Reading a binder one substitution at a time: SMI1/KNR4 family protein

Target, SMI1/KNR4 family protein from Gammaproteobacteria: MPILYGAGLSDIEIASLEDYFDIKLPVDYKKFLSDYNGFLIKYPDYCNIEYHGVDDDSVAFNALFGYMIENKIFDLKGQNDNFLDEIFFIKNSIIIGVDPGDNFYVLVVCGEFSGVYYWDRTHLHSDDSKQNYFFEEVSECGNLYRVADSFDSFFKIIYGYAKAHNMSFDKGL
Starting binder, a 63-residue minibinder and the first template: NKILMQYFLRIEAHPDALEEFKEYVKENKIDLEEIKEYAEEAGVSEEVKEKVEDLIKEVKAEQ

Backbone model:
Amino acid sequence: MPILYGAGLSDIEIASLEDYFDIKLPVDYKKFLSDYNGFLIKYPDYCNIEYHGVDDDSVAFNALFGYMIENKIFDLKGQNDNFLDEIFFIKNSIIIGVDPGDNFYVLVVCGEFSGVYYWDRTHLHSDDSKQNYFFEEVSECGNLYRVADSFDSFFKIIYGYAKAHNMSFDKGL
Amino acid sequence: NKILMQYFLRIEAHPDALEEFKEYVKENKIDLEEIKEYAEEAGVSEEVKEKVEDLIKEVKAEQ
């Protein structure tokens, strides 16, 4: 019962998403959208992602957004429409998920800096002794930390955590 | 409303965020009807919708 996922997208729906954001999504993220289209760990379960770039040696994970999700809180379009312009200086980016706070996960879809980034919007780590962020904030938007080289490597950590903790998977996001 | 979206996201993740949201609503005198309308428009889960309704009643009772 701890995992809720959405209705997997068709190729046409994925193309519509790419057109809306004027980007080409990497194959591994498209596979996620096709298979799950959203991935929520329901309270009281949680996931910590091992990451040594912050003092706690982990960052928290709550959800990956989906496209055309009825609950707008977990909808890709809605969240990006509201927040993506705060990181305008990072090209080819899309907000793909969230931690339990107001912090996001961002996918850079192509180029030298492609990968998954933790966007510390709440400055949770501003007082850390480690300051290993990859993108420095602009206008106090929050620093961004590179947590994975690809969407697939990122999702494998989360999926592996869910399986190791015997979380059930239910369509219903 | 970005602020309401962020609070509802936190409440969906951790219901403990309800107390922080209640304090925000009281301190900033947020329009209670706006909260109700936004929850409906956003399509939040039934669990969160119920908790938000209870929060609204609590705030009204304290006014």
Every structure and every outcome here is computed, not measured, with each effect judged from the predicted binding interface.

1. What happens when the binder's first helix takes an aromatic residue at position 5 and the loop after it loses a histidine, in the double mutant M5F + H14N? Prediction: the mutant is a far better predicted binder and becomes the template. The starting design has no reliably predicted way of docking, so there are no old contacts to compare. In the mutant, F5 lies against the target's K72, I73, Q79, N82 and F83, while N14 rests on the target's Y43. A large nonpolar ring plausibly suits the mostly greasy part of that patch, but the two substitutions arrive together and the credit cannot be divided.

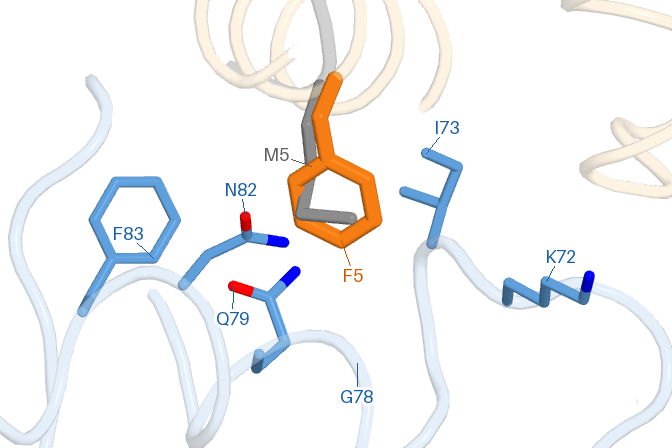
M5F, with the old side chain in gray, the new one in orange and target residues K72, I73, G78, Q79, N82 and F83 in blue. In every panel, a dashed line is a polar contact in that particular model; the text follows the consensus of the predictions, so the two can differ.

2. F5 is aromatic; leucine is nonpolar too, but smaller and without a ring. Is being greasy enough, in the mutant F5L? Prediction: no, this substitution alone is expected to reduce affinity strongly, and the template stays. F5 touches five target residues, whereas L5 keeps only I73. Nearby, K2 gains contact with the target's N82, and L9 trades the target's F104 for F74. The likely reason is size: leucine covers less of the surface that the phenylalanine ring fills.

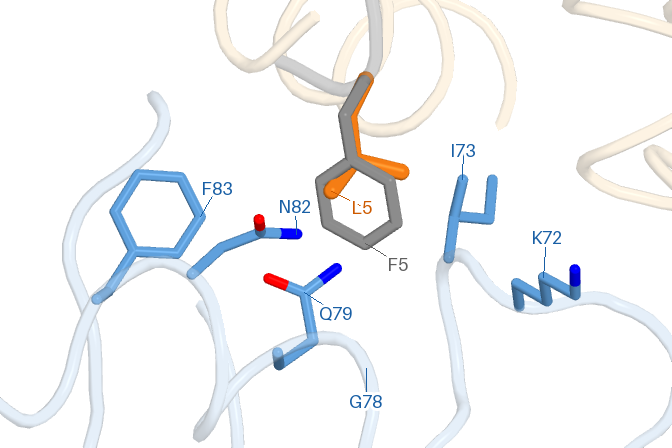
F5L, shown with target residues K72, I73, G78, Q79, N82 and F83.

3. Further along the same helix, E12 is an acidic residue with greasy target neighbors. Would a greasy side chain serve better there, in the mutant E12L? Prediction: the mutant is a far poorer predicted binder, so E12 remains. In the template, E12 hydrogen-bonds to the target's N71 and also lies against I73 and F74. With L12, the model no longer gives a dependable docked arrangement. Leucine's side chain cannot form a hydrogen bond, so losing the link to N71 is a reasonable, if unproven, explanation.

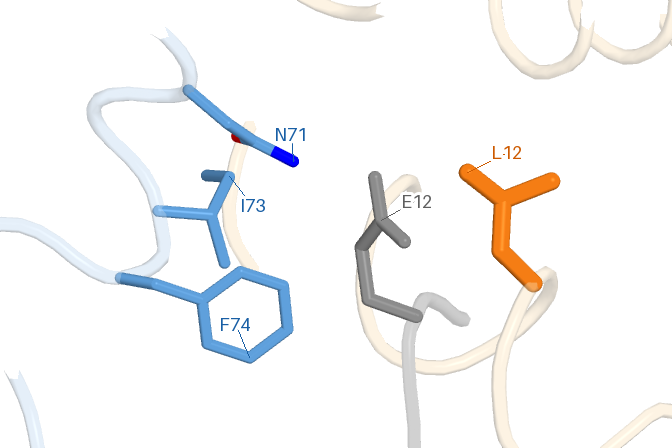
E12L, with the variant laid onto the earlier design's pose beside target residues N71, I73 and F74.

4. Now consider a small polar residue at position 5 together with a change at the start of the second helix: how does F5S + D16M fare? Prediction: affinity is expected to fall sharply, and the template is kept. F5 brings its broad contact with the target's K72, I73, Q79, N82 and F83; D16 makes only marginal contact with the target's Y43. Neither new residue has a trustworthy placement. Serine is too small and polar to replace the ring's nonpolar surface, which probably matters here, although D16M is never tested separately.

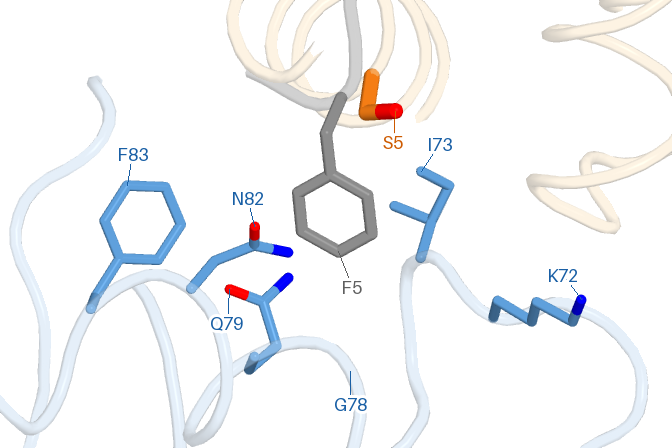
F5S, with the variant laid onto the earlier design's pose beside target residues K72, I73, G78, Q79, N82 and F83.

5. Arginine is long and can reach for polar partners. Can it take over the same position, in the mutant F5R? Prediction: it is a poorer predicted binder, by a clear margin though not a huge one, and F5 stays in the template. R5 does find partners: it hydrogen-bonds to the target's Q79, touches F83 and D102, and forms a salt bridge with D102. Yet it also sits near the target's R121, a like charge. Meanwhile K2 loses its salt bridge to the target's E86, its hydrogen bond to the backbone of N82 and its contact with F83. The new charge pairing apparently does not repay what is lost.

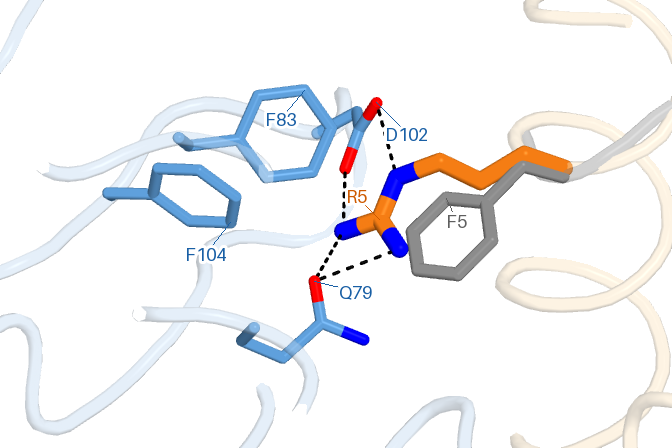
F5R, with the old binder laid onto the new pose beside target residues Q79, F83, D102 and F104.

6. What if two residues near the end of the third helix and in the loop beyond it change modestly, in the mutant E41Q + S45N? Prediction: this mutant is a far poorer predicted binder, and the template does not change. E41 uses its backbone, not its side chain, to hydrogen-bond to the target's K72, and S45 only grazes the target's N71. After the substitutions, neither residue has a secure predicted position. These contacts do not explain so large a drop, and the pair cannot be separated.

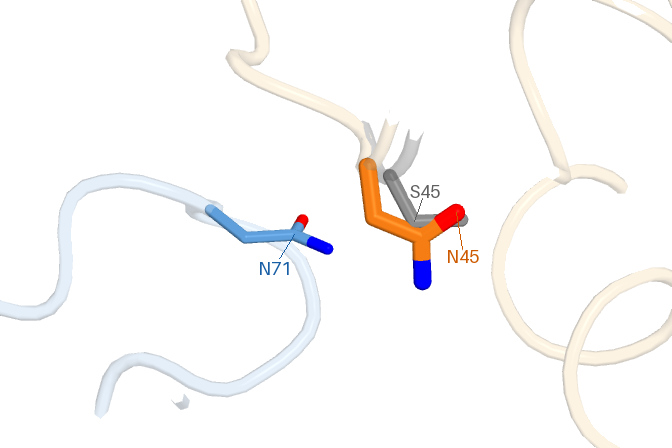
S45N, with the variant laid onto the earlier design's pose beside target residue N71.

7. K2 sits near the start of the first helix, and N14 in the loop at its far end. What follows from changing both ends, in K2P + N14D? Prediction: a strong reduction in affinity is expected, so both template residues are retained. K2 makes a salt bridge with the target's E86, hydrogen-bonds to the backbone of N82 and lies against F83, despite having the like-charged R121 nearby. N14 rests on the target's Y43. The mutant has no well-defined docking. Proline carries no side-chain charge to pair with E86, a probable part of the loss, but N14D may contribute as well.

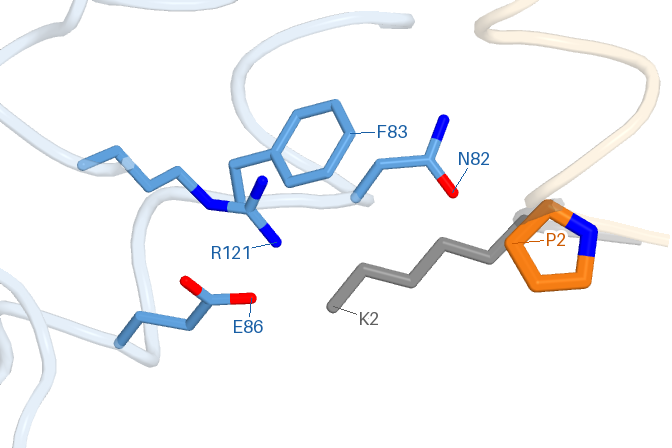
K2P, with the variant laid onto the earlier design's pose beside target residues N82, F83, E86 and R121.

8. Position 13, near the end of the first helix, holds a small alanine. What does a larger nonpolar side chain do there, in the mutant A13L? Prediction: the mutant is a far better predicted binder, and L13 enters the template. A13 touches only the target's P100, while L13 reaches N62, F74 and V98. Elsewhere, D16 gains a hydrogen bond to the target's Y43, and L9 gives up its contact with F104. Since this is a single substitution, the gain belongs to it; the added nonpolar bulk, set against F74 and V98, is the likely cause.

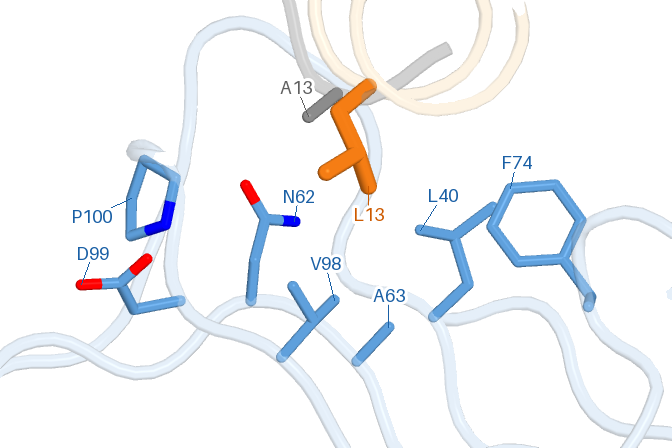
A13L, shown with target residues L40, N62, A63, F74, V98, D99 and P100.

9. Two aromatic residues now come in together: F5 acquires a hydroxyl group and N14 becomes a large ring system. Do extra aromatic and polar groups help, in F5Y + N14W? Prediction: they are expected to weaken binding greatly, and the template stands. Y5 hydrogen-bonds to the backbone of the target's K72 and still touches I73, G78, Q79 and N82, but it loses F83. W14 gathers contacts with Y43, P44, Y46 and P100, plus a hydrogen bond to N62. In exchange, E12 loses contact with I73, and D16 its hydrogen bond to Y43. More contacts at one residue may cost others nearby; which substitution does the harm is unresolved.

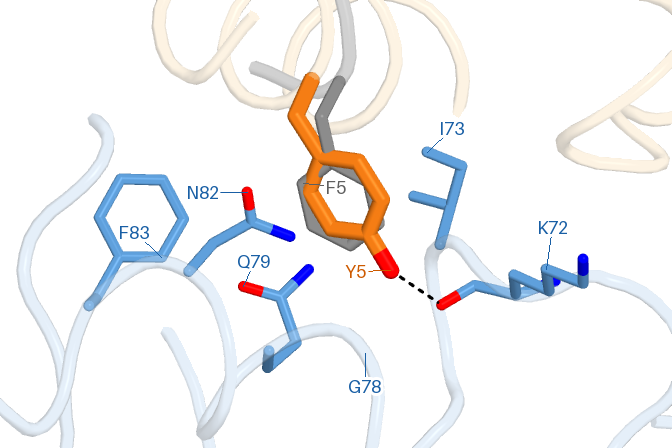
F5Y, shown with target residues K72, I73, G78, Q79, N82 and F83.

10. R10 and E12 are both charged residues on the first helix. What if both charges disappear, in R10F + E12S? Prediction: the mutant is a far poorer predicted binder and is not carried forward. R10 forms a salt bridge with the target's D102, whereas F10 merely lies against G101. E12 hydrogen-bonds to N71 and touches I73 and F74; S12 keeps only F74. Some contacts appear, including a hydrogen bond from Q6 to the target's Q79, while F5 loses F83. Losing two polar links at once is a plausible reason, though the shares of the two substitutions remain unknown.

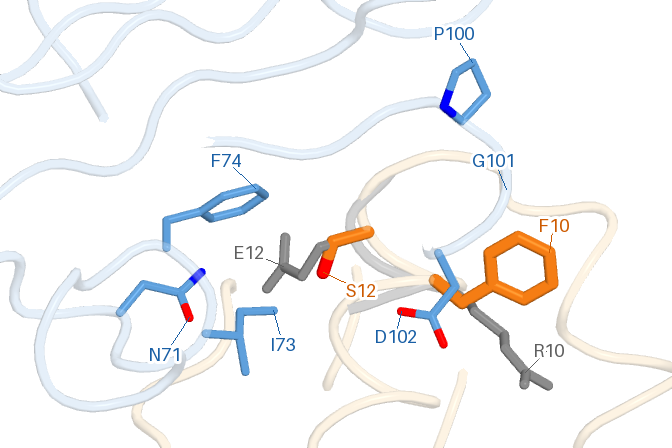
E12S and R10F, shown with target residues N71, I73, F74, P100, G101 and D102.

11. Methionine is long, flexible and nonpolar. What does it do in two places on the first helix, in Q6M + L9M? Prediction: affinity is expected to improve, clearly rather than dramatically, and both methionines join the template. Q6 touches the target's F83 and D102; M6 keeps F83 and drops D102. L9 touches I73; M9 keeps that contact and adds F104. The exchange leaves more nonpolar contact and less next to an acidic residue, which fits the gain, but the two contributions cannot be told apart.

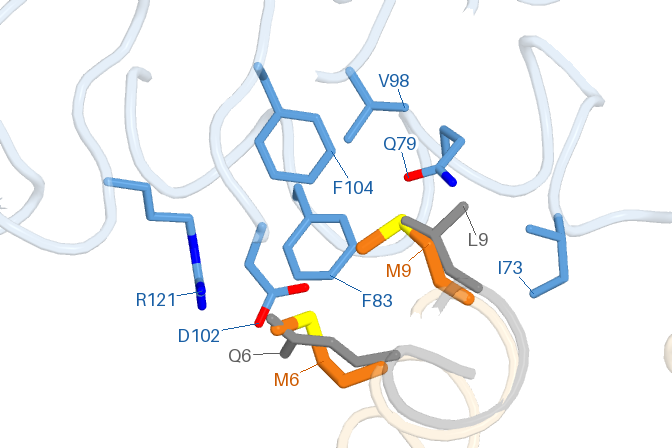
L9M and Q6M, shown with target residues I73, Q79, F83, V98, D102, F104 and R121.

12. Suppose position 5 loses its side chain altogether while the third helix gains a positive charge: what becomes of F5G + E41R? Prediction: it is a far poorer predicted binder, leaving the template as it was. F5 covers six target residues, K72, I73, G78, Q79, N82 and F83, but G5 only brushes I73. R41 loses the backbone hydrogen bond to the target's K72 and is left with slight contact. M9 adds the target's V98. Glycine offers no side chain to fill the patch, probably an important loss, though E41R may add to it.

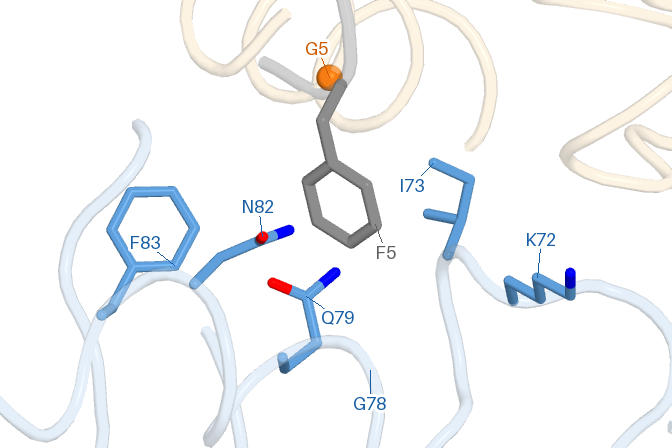
F5G, shown with target residues K72, I73, G78, Q79, N82 and F83.

13. E41 binds through its backbone, so how much does its side chain matter? Consider a single change to a bulky aromatic residue, E41Y. Prediction: affinity is expected to stay about the same, and the template keeps E41. Y41 preserves the backbone hydrogen bond to the target's K72 and adds side-chain contact with that same residue. The preserved bond is consistent with the level result; the extra contact brings no evident benefit.

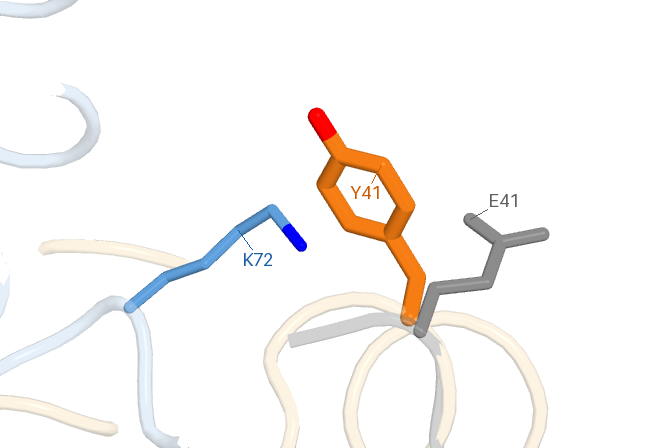
E41Y, shown with target residue K72.

14. Leucine fails at position 12, but histidine is polar. Does polarity suffice, in the mutant E12H? Prediction: the mutant is a far poorer predicted binder, and E12 holds its place. The template residue combines a hydrogen bond to the target's N71 with contact on I73 and F74. For H12, the model offers no docking it can stand behind. Being polar is evidently not enough in these predictions; glutamate's particular size and acidity may matter, but the contacts do not settle why.

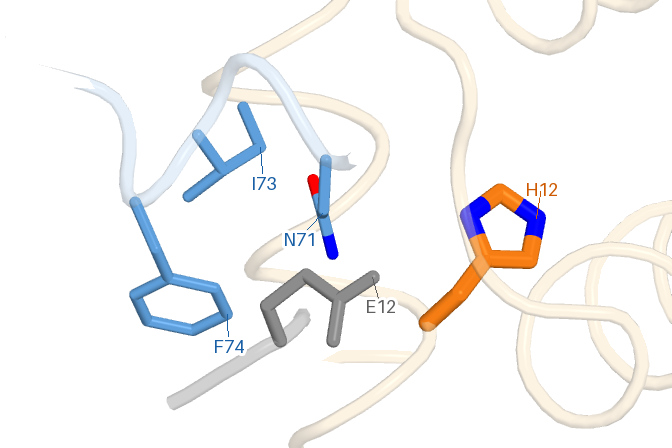
E12H, with the variant laid onto the earlier design's pose beside target residues N71, I73 and F74.

15. L13 is nonpolar, and so, largely, is proline. Are they interchangeable near the end of this helix, in the mutant L13P? Prediction: no, this single substitution is expected to reduce affinity severely, and L13 stays. L13 touches the target's N62, F74 and V98, while the mutant has no clearly predicted interface. Proline's smaller, rigid side chain is a poor stand-in for leucine, which may account for the loss.

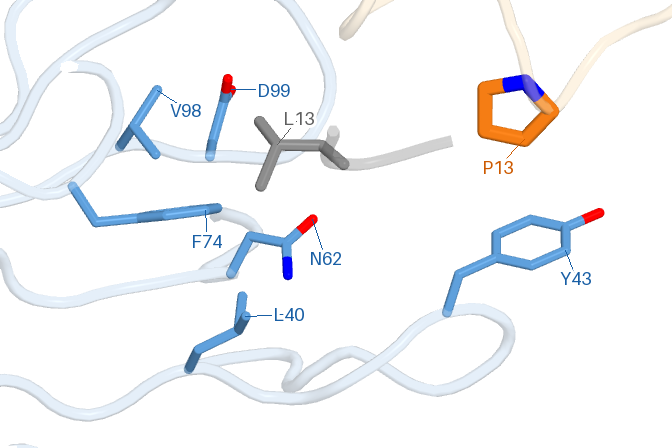
L13P, with the variant laid onto the earlier design's pose beside target residues L40, Y43, N62, F74, V98 and D99.

16. What if the first helix gives up nonpolar bulk at two positions, with an acidic residue at one and a small one at the other, in F5E + L13A? Prediction: this is a far poorer predicted binder, and neither substitution is kept. F5 supplies contact with K72, I73, G78, Q79, N82 and F83 on the target, and L13 with N62, F74 and V98. Neither E5 nor A13 has a convincing placement. Both changes remove nonpolar surface, a sensible common explanation, but their separate effects are not shown.

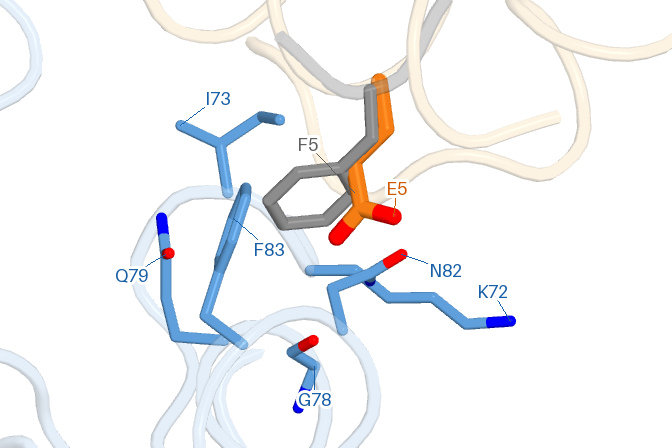
F5E, with the variant laid onto the earlier design's pose beside target residues K72, I73, G78, Q79, N82 and F83.

17. If leucine's bulk is useful at position 13, is still more bulk useful? The mutant L13F + V44Y also enlarges a residue in the loop after the third helix. Prediction: affinity is expected to drop heavily, and the template is untouched. The binder now docks differently. F13 leaves the target's N62, F74 and V98 and meets T122 instead. V44 has only fleeting contact with N71 and I73, and Y44 has no lasting contact at all. The larger rings may not fit the original arrangement, but either substitution could be responsible for the shift.

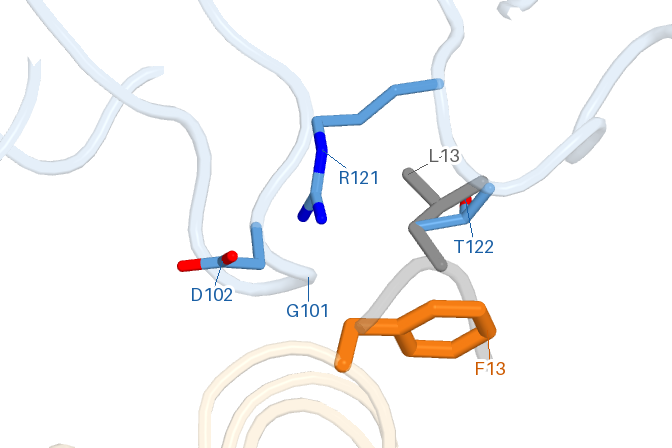
L13F, with the old binder laid onto the new pose beside target residues G101, D102, R121 and T122.

18. Lysine has the same charge as arginine, and glutamate is larger than alanine and acidic. What results from R10K + A42E? Prediction: the mutant is a far poorer predicted binder, and the template keeps R10 and A42. K10 retains both the contact and the salt bridge with the target's D102. A42, however, shares a backbone-to-backbone hydrogen bond with the target's K72, and E42 barely reaches that residue. F5 also loses G78, and F8 loses I73. Glutamate's bulk may disturb the close backbone approach, but without separate mutants R10K cannot be cleared.

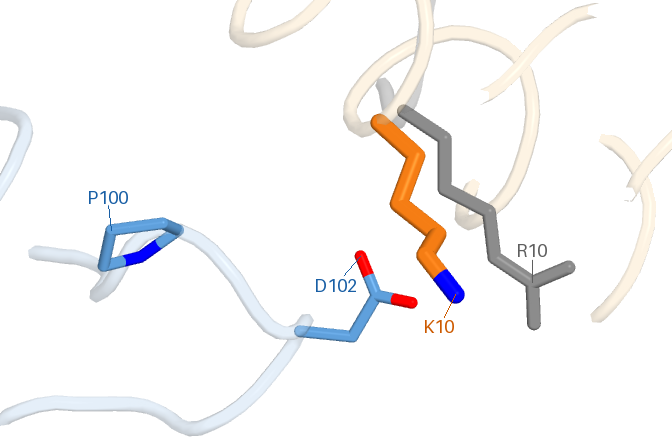
R10K, shown with target residues P100 and D102.

The best design overall is the template set by Q6M + L9M, which also carries M5F, H14N and A13L; it is a far better predicted binder than the starting design: NKILFMYFMRIELNPDALEEFKEYVKENKIDLEEIKEYAEEAGVSEEVKEKVEDLIKEVKAEQ

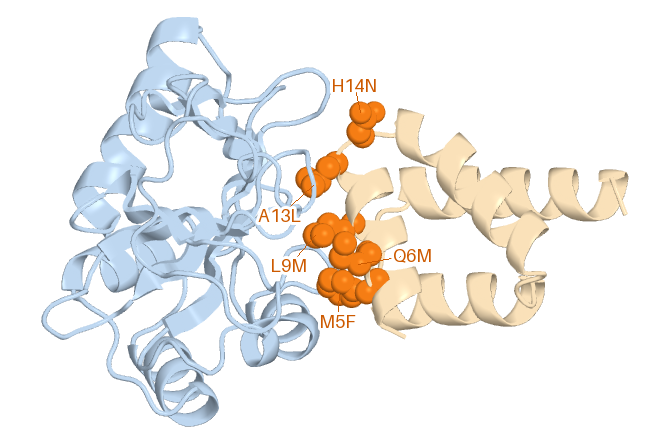
The whole final complex, with the target in pale blue, the binder in pale orange and the side chains that differ from the start as orange spheres.

What, then, does this target want from a binder? The predictions favor a first helix that presents nonpolar side chains, with a few well-placed charged ones among them. Position 5 wants phenylalanine, set against I73, F83 and their neighbors. Leucine and arginine are each poorer there on their own, and serine, tyrosine, glycine and glutamate all appear in poorer double mutants. Position 13 wants leucine, against N62, F74 and V98: alanine is too small, proline fails, and phenylalanine coincides with a changed pose, though alongside V44Y. Methionines at 6 and 9 are favored as a pair.

Among the charged positions, E12 has the firmest support, since leucine and histidine each fail there alone. K2, facing E86, and R10, facing D102, make sensible charge pairs, but both are tested only in double mutants, and R10K keeps its salt bridge in a mutant that still does poorly. N14, beside Y43, is similarly unproven.

On the third helix, the backbone hydrogen bonds to K72 look worth protecting. Position 41 tolerates tyrosine, which keeps its bond; glutamine and arginine there, and glutamate at 42, occur only in poorer double mutants. The predictions therefore advise against shrinking or charging position 5, replacing E12, putting proline at 13, or judging a substitution only by the new contacts it makes.